The target is the Rap1a immunity protein domain-containing protein from Methylococcus.

Target sequence: MNIKAIAAGVIWAATMAATPAGAVTVDDFVIHDAKDLADLCATPPSDPAHVAALQFCYGYMQGAYDYYLAERKGPDVEHFVCLPQPEPSREAVARLFIAWLKAHPGHHREAAVEVLFQFGADKWPCPEKKEAATSEPKS

Starting minibinder sequence: SIRARIKQEIAETQAIHDKVEQEMIRAEDLADEALAQGNDKAQAEFEIKEDELVAILQVLNKRLRDLRAELRAA

This is the structural model for those sequences.
């Protein structure tokens, strides 16, 4: 008589035991390598930490870029990242970084800020001054 | 010239790479949307598509690195 009730209870208990593996925690905000940063940037909307992870991701990238620019003021300073105009949104940059890193697995374990600038230099290289001066004539 | 041929091949490979990259980003967006809607089947299908595009991008990235090295040596 109670066998059907026991079976239903077991099914309910089994579904209650499913815990999301990989949910973002406080320790995931300690960034060591590029994979750590990209994982935070890729935190899905369904994760309770989604907003915090994305704001951290955007802040990390903004801070790194601001420091890069602060160290490179003046007319004679060379740049190696040249963002387009208008500048891409922080969301667009983060999505490009995630895609780029997935396609460059050799960079996963390298320091996050170093890889971030390798990504920026690859995606938005600066024009070379010599190229303008040495352009081949047409015909 | 050899340098002009290499530059053209870089540009053509880069254009293919950029199109594949946009498709990969779109697949990621669709997987995220499916996850938010609780559509596990669609999410899994878009994740598979994303993984396939990543593999293609890795091949194209290697090709671009090799071509750029050839240009520097040329």
């Amino acid at each position: 008589m109670n066998i059907k009730a026991i079976a239903a209870g077991v099914i309910w208990a089994a579904t209650m035991a499913a815990t999301p593996a990989g949910a973002v925690t406080v320790d995931d905000f300690v960034i060591h390598d590029a994979k750590d940063l990209a994982d935070l940037c890729a935190t899905p909307p369904s994760d309770p930490a989604h907003v915090a992870a994305l704001q951290f991701c955007y802040g990390y990238m903004q801070g790194a870029y601001d420091y890069y620019l602060a160290e490179r003021k003046g007319p004679d300073v060379e740049h190696f990242v040249c963002l387009p105009q208008p500048e891409p949104s922080r969301e667009a940059v983060a999505r490009l970084f995630i895609a780029w890193l997935k396609a460059h697995p050799g960079h996963h374990r390298e320091a996050a800020v170093e890889v971030l600038f390798q990504f920026g230099a690859d995606k938005w290289p600066c024009p070379e001054k010599k190229e303008a001066a040495t352009s081949e004539p047409k015909s | 010239s050899i340098r002009a041929r290499i530059k053209q091949e870089i540009a053509e490979t880069q254009a293919i790479h950029d199109k594949v990259e946009q498709e990969m980003i779109r697949a990621e967006d669709l997987a995220d949307e499916a996850l938010a809607q609780g559509n596990d089947k669609a999410q899994a299908e878009f994740e598979i598509k994303e993984d396939e595009l990543v593999a293609i991008l890795q091949v194209l990235n290697k090709r671009l690195r090799d071509l750029r090295a050839e240009l520097r040596a040329a």

All structures and effects on binding described here are computed, and none has been measured.

In round 1, Q58R is predicted to diminish binding sharply. In the starting design, Gln58 on the binder's second helix donates a hydrogen bond to the backbone of target Lys102 and rests against target Ala103 and Pro105. The arginine variant cannot be placed reliably on the target, perhaps because a longer, charged side chain fits poorly so close to the target backbone. The starting design remains the running best.

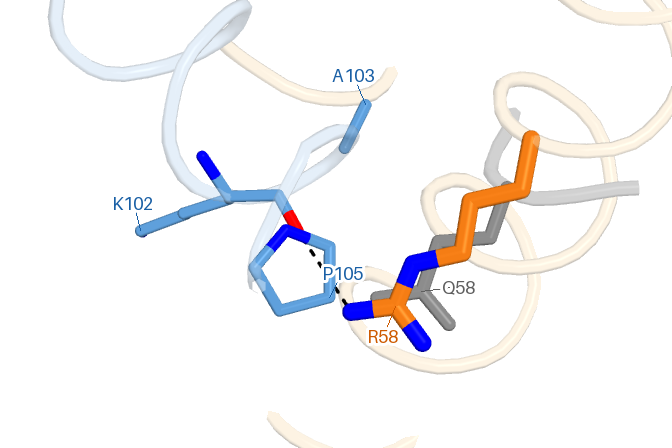
Close-up of Q58R, with the old side chain in gray, the new one in orange, and target Lys102, Ala103 and Pro105 in blue. Dashes in these pictures mark polar contacts in a single prediction; only those that persist from model to model count as bonds in the text.

Round 2 tries Q58F at the same position, and the variant ranks lower. Phenylalanine could in principle lie against target Ala103 and Pro105, but its side chain cannot supply glutamine's hydrogen bond, and no dependable bound arrangement emerges. Together, the two substitutions suggest that this site suits a neutral, polar side chain of moderate size.

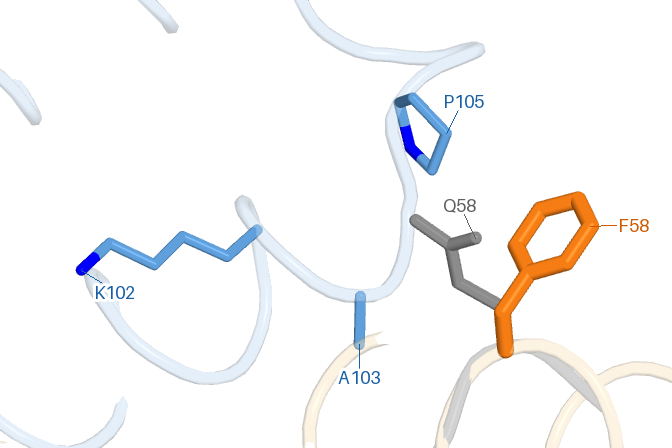
Q58F laid onto the earlier design's pose, with target Lys102, Ala103 and Pro105.

M24Y, in round 3, ranks far below the running best. Met24, on the binder's first helix, lies against target Ala99 and Lys102, whereas the position of the tyrosine variant is uncertain. A flexible methionine can mold itself to the surface of a helix, and a rigid ring with a polar tip may be too bulky for the same space.

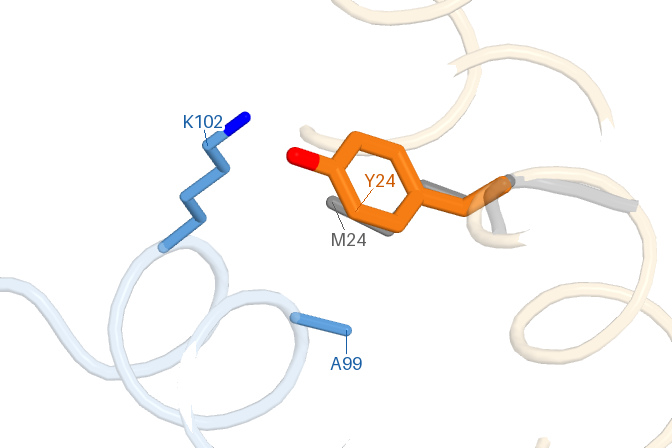
M24Y superimposed on the earlier design's pose, beside target Ala99 and Lys102.

Round 4 introduces V54D, with a large drop in predicted binding. Val54, on the binder's second helix, sits against target Lys102, and the aspartate variant has no well-defined placement. Although an acid might seem a natural partner for lysine, much of a lysine side chain is hydrocarbon, and valine may be serving as a nonpolar support for it.

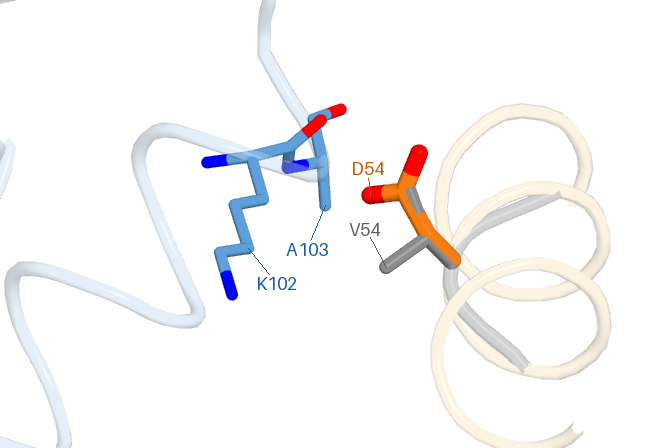
V54D overlaid on the earlier design's pose, with target Lys102 and Ala103.

With Q22V in round 5, the ranking is essentially unchanged. Gln22, on the binder's first helix, only grazes target Leu96, and valine makes no consistent contact with the target. The position appears too peripheral for this exchange of a polar side chain for a nonpolar one to matter, and Gln22 stays.

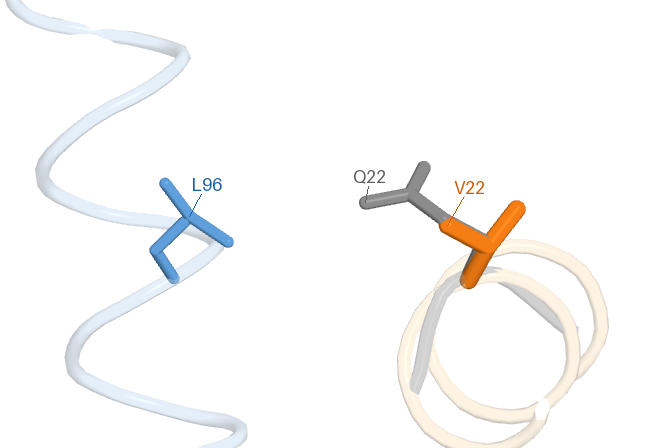
Close-up of Q22V with target Leu96.

Round 6 tests E28H, which ranks about level with the running best. Glu28, on the binder's first helix, forms salt bridges with target Arg95 and Lys102, while histidine makes a hydrogen bond to Lys102 instead. Since the salt bridges go at little apparent cost, a negative charge seems dispensable here. The mutation is not carried forward.

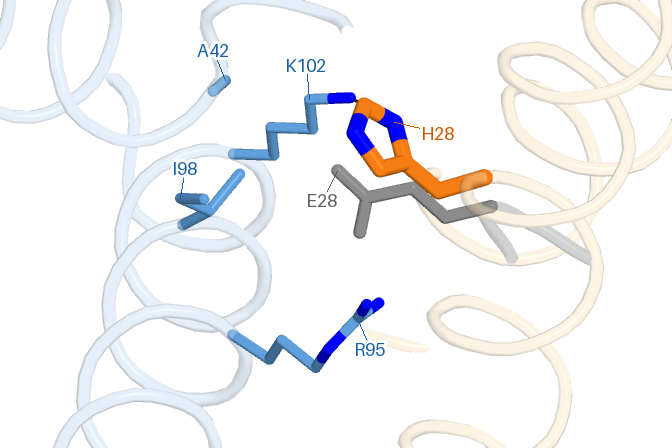
E28H shown with target Ala42, Arg95, Ile98 and Lys102.

In round 7, V54M is predicted to diminish binding greatly. Methionine preserves the nonpolar character of the binder valine that meets target Lys102, yet the variant has no trustworthy position on the target. With aspartate also disfavored, the likely requirement is a side chain that is compact as well as nonpolar.

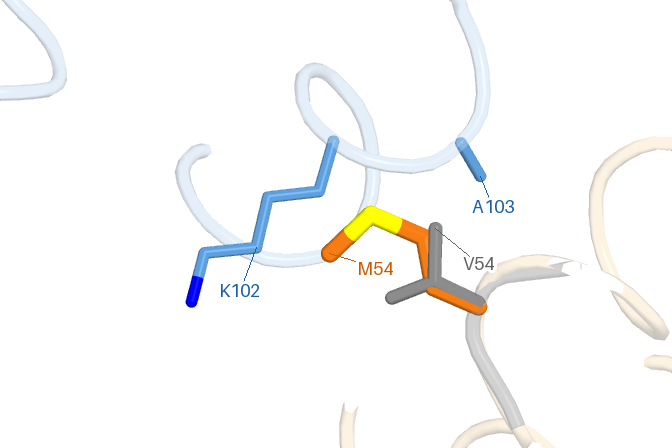
V54M laid onto the earlier design's pose, next to target Lys102 and Ala103.

Round 8 brings A36G, which is predicted to boost binding substantially. Ala36, on the binder's first helix, has no persistent target contact, and glycine merely brushes target Ser46. One helical turn away, binder Asp32 gains packing against target Pro44. Glycine usually costs a helix some stability, but removing the methyl group may let this stretch settle against the target loop. The contact changes are small and do not fully explain so large a gain. The A36G variant becomes the running best.

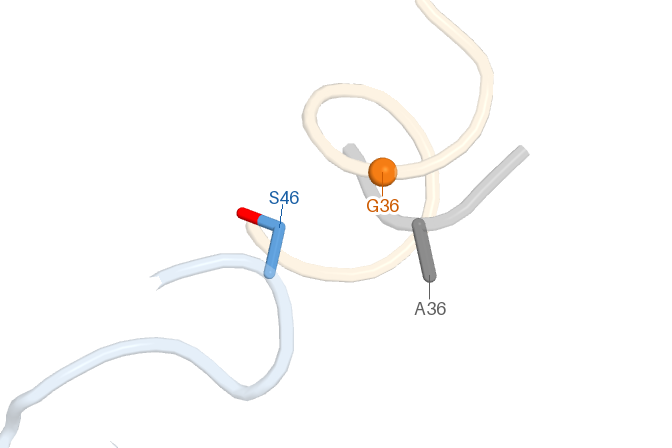
Close-up of A36G with target Ser46.

E21Q, added to that design in round 9, ranks much lower. Glu21, on the binder's first helix, forms a salt bridge with target Lys123. Glutamine has nearly the same shape without the charge, but because the variant cannot be positioned with confidence, the contacts do not establish that the missing charge causes the drop. Glu21 is retained.

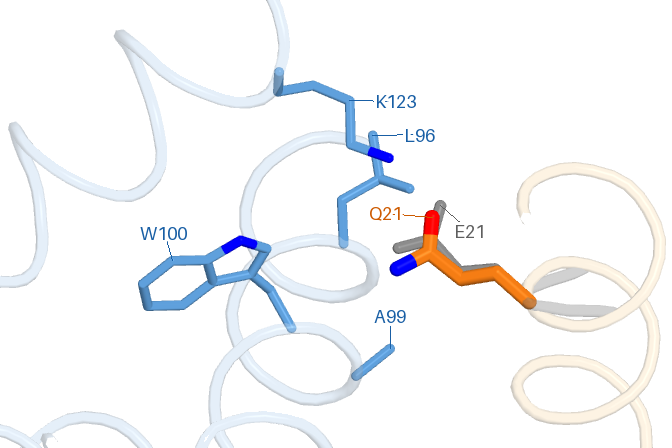
E21Q superimposed on the earlier design's pose, with target Leu96, Ala99, Trp100 and Lys123.

In round 10, M24L ranks far higher than the running best. Binder Met24 rests on target Ala99 in this background, and leucine does the same. Elsewhere, binder Asn61 loses its hydrogen bonds to target His104 and the backbone of Ala103, so the contacts alone do not account for the improvement. One possibility is that leucine, less flexible than methionine and smaller than tyrosine, fits more snugly over the alanine. The running best now carries M24L+A36G.

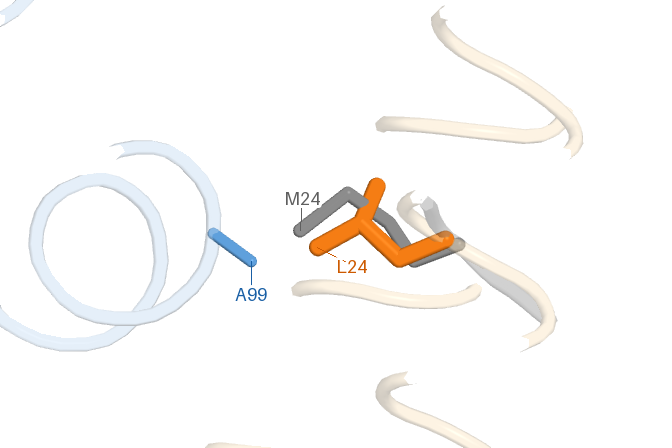
M24L shown with target Ala99.

Round 11 makes the mutation E28V, and predicted binding falls steeply. In the running best, binder Glu28 pairs with target Lys102 through a salt bridge, while the valine variant yields no reliable complex. Histidine was tolerated here in the starting design, so loss of charge is unlikely to be the whole cause. Valine is short and branches next to the backbone, which may leave it unable to reach the target and less comfortable in the helix.

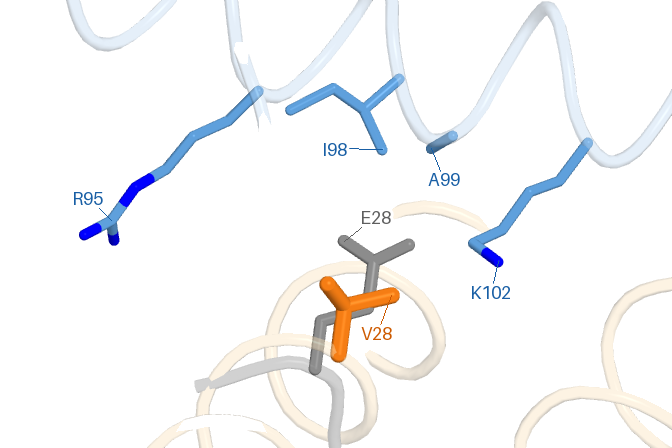
Close-up of E28V with target Arg95, Ile98, Ala99 and Lys102.

E28M follows in round 12 and is predicted to boost binding. In place of the salt bridge to target Lys102, binder Met28 lies across target Ile98, Ala99 and Lys102, and binder Asp32 regains a salt bridge with target Arg95 that was present in the starting design. A long, unbranched, nonpolar side chain appears able to reach a hydrophobic patch between the target's charged groups. The mutation is kept, making M24L+E28M+A36G the running best.

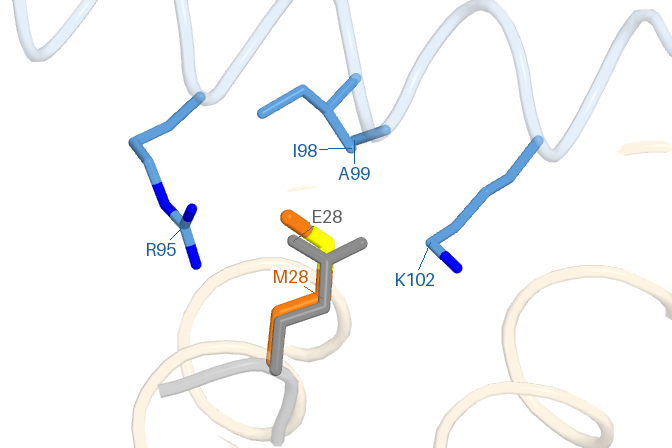
Close-up of E28M with target Arg95, Ile98, Ala99 and Lys102.

Round 13 repeats V54D in this new background, where it again ranks far lower. Binder Val54 still leans on target Lys102, and aspartate once more leaves the binder's placement unresolved. The apparent preference for a compact, nonpolar residue on the second helix thus persists after the changes to the first.

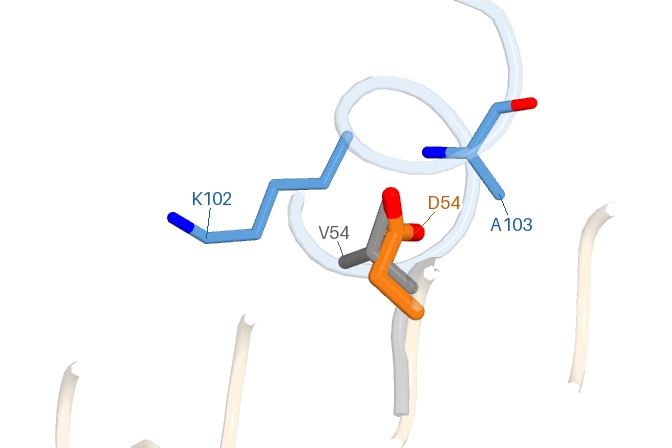
V54D laid onto the earlier design's pose, beside target Lys102 and Ala103.

In round 14, L35A leaves predicted binding about where it was. Leu35, on the binder's first helix, sits against target Pro44, whereas alanine only skims target Ser46. The leucine's contact with this loop therefore seems to contribute little, and the running best is unchanged.

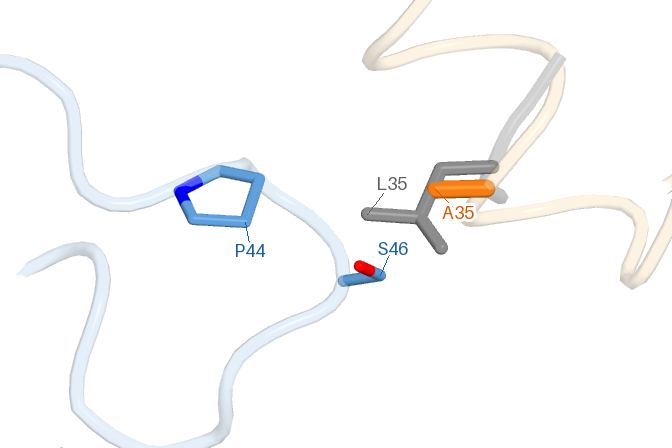
L35A shown with target Pro44 and Ser46.

Round 15 tests E21S, which ranks on a par with the running best. Binder Glu21 contacts target Leu96 and forms a salt bridge with target Lys123, while serine holds no lasting contact. Binder Ile25 also loses its packing against target Ala99. In exchange, binder Asn61 recovers its hydrogen bond to the backbone of target Ala103, and binder Arg68 gains a salt bridge with target Asp122. These gains may offset the losses. Charge at position 21 is evidently not essential in this background, and the drop with glutamine in the earlier one remains unexplained. Serine is not adopted.

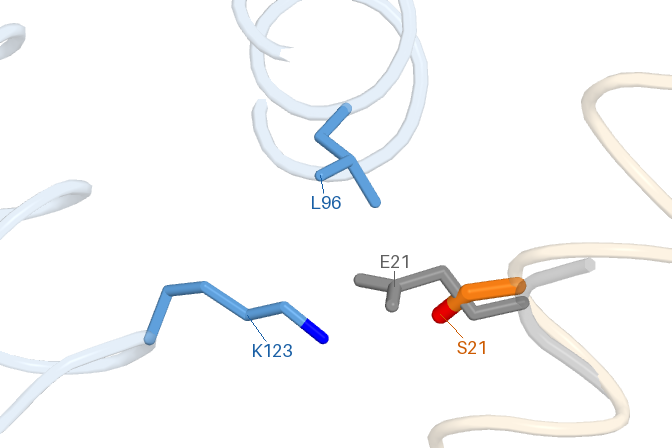
Close-up of E21S with target Leu96 and Lys123.

D18Q, in round 16, makes no appreciable difference to the ranking. Asp18, on the binder's first helix, forms a salt bridge with target Lys123. Glutamine has no stable target contact, and the binder shifts its position on the target. Because binder Glu21 pairs with the same lysine in the running best, the aspartate may be partly redundant, although the shift complicates that reading. Asp18 stays.

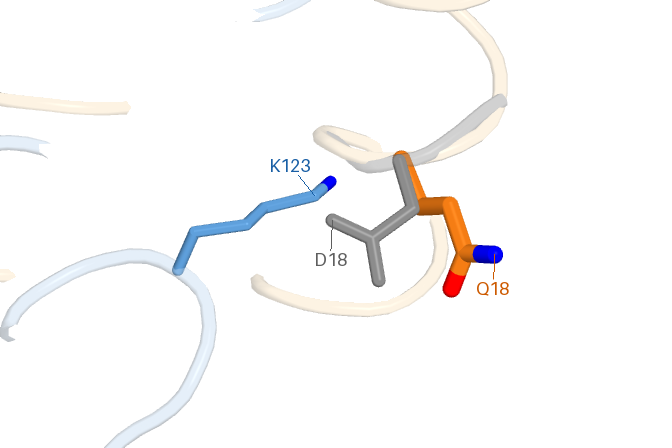
D18Q shown with target Lys123.

In round 17, L35K is predicted neither to boost nor to diminish binding noticeably. The packing of binder Leu35 against target Pro44 gives way to glancing contacts between lysine and target Pro44 and Ser46. Tolerance of both a small residue and a long, charged one suggests an exposed position at the rim of the interface. The mutation is not carried forward.

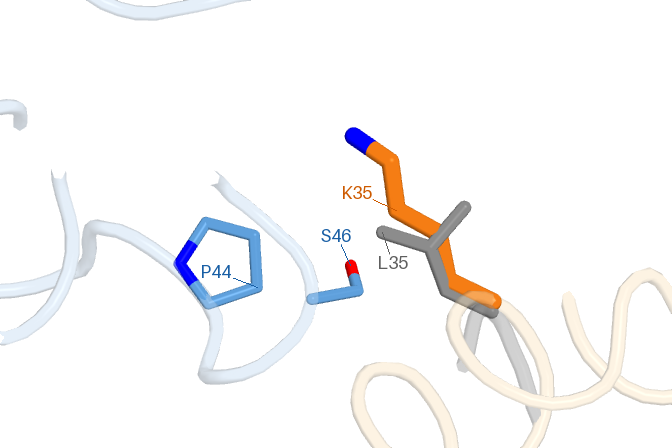
Close-up of L35K with target Pro44 and Ser46.

The best design overall is M24L+E28M+A36G, which ranks far higher than the starting design and has a confidently predicted interface.

Final sequence: SIRARIKQEIAETQAIHDKVEQELIRAMDLADEALGQGNDKAQAEFEIKEDELVAILQVLNKRLRDLRAELRAA

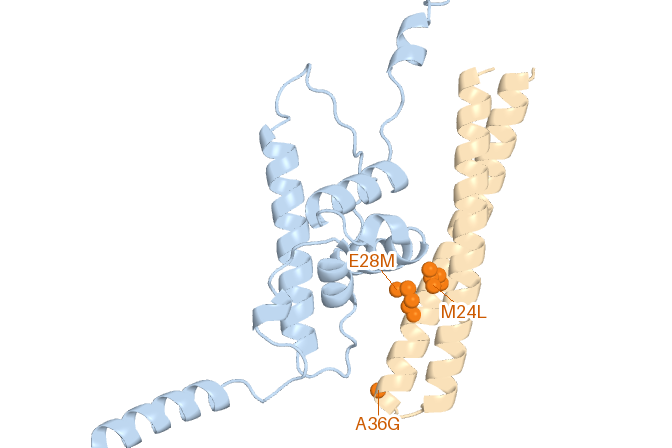
The whole final complex, with the target in pale blue, the binder in pale orange, and the side chains that differ from the start as orange spheres.

The predictions favor a binder that covers target Ile98, Ala99, Lys102 and Ala103 with nonpolar side chains of well-matched shape. Among the binder residues tried, that means leucine at position 24, the longer methionine at 28 and compact valine at 54. Glutamine is preferred at 58, beside target Ala103, and glycine at 36, near the target loop from Pro44 to Ser46. Binder Ile25 and Leu57 extend the packing, while Asp29 and Asp32 pair with target Arg95 and binder Glu50 pairs with target Lys102, though none of these binder positions was varied.

The binder's rim is more permissive: glutamine at 18, serine at 21, valine at 22, and alanine or lysine at 35 each leave predicted binding much the same. The substitutions to avoid are tyrosine at 24, valine at 28, aspartate or methionine at 54, arginine or phenylalanine at 58 and, for reasons that are unclear, glutamine at 21. At the center of this site, the predictions appear to reward a close side-chain fit more than an acid placed beside the target's lysine.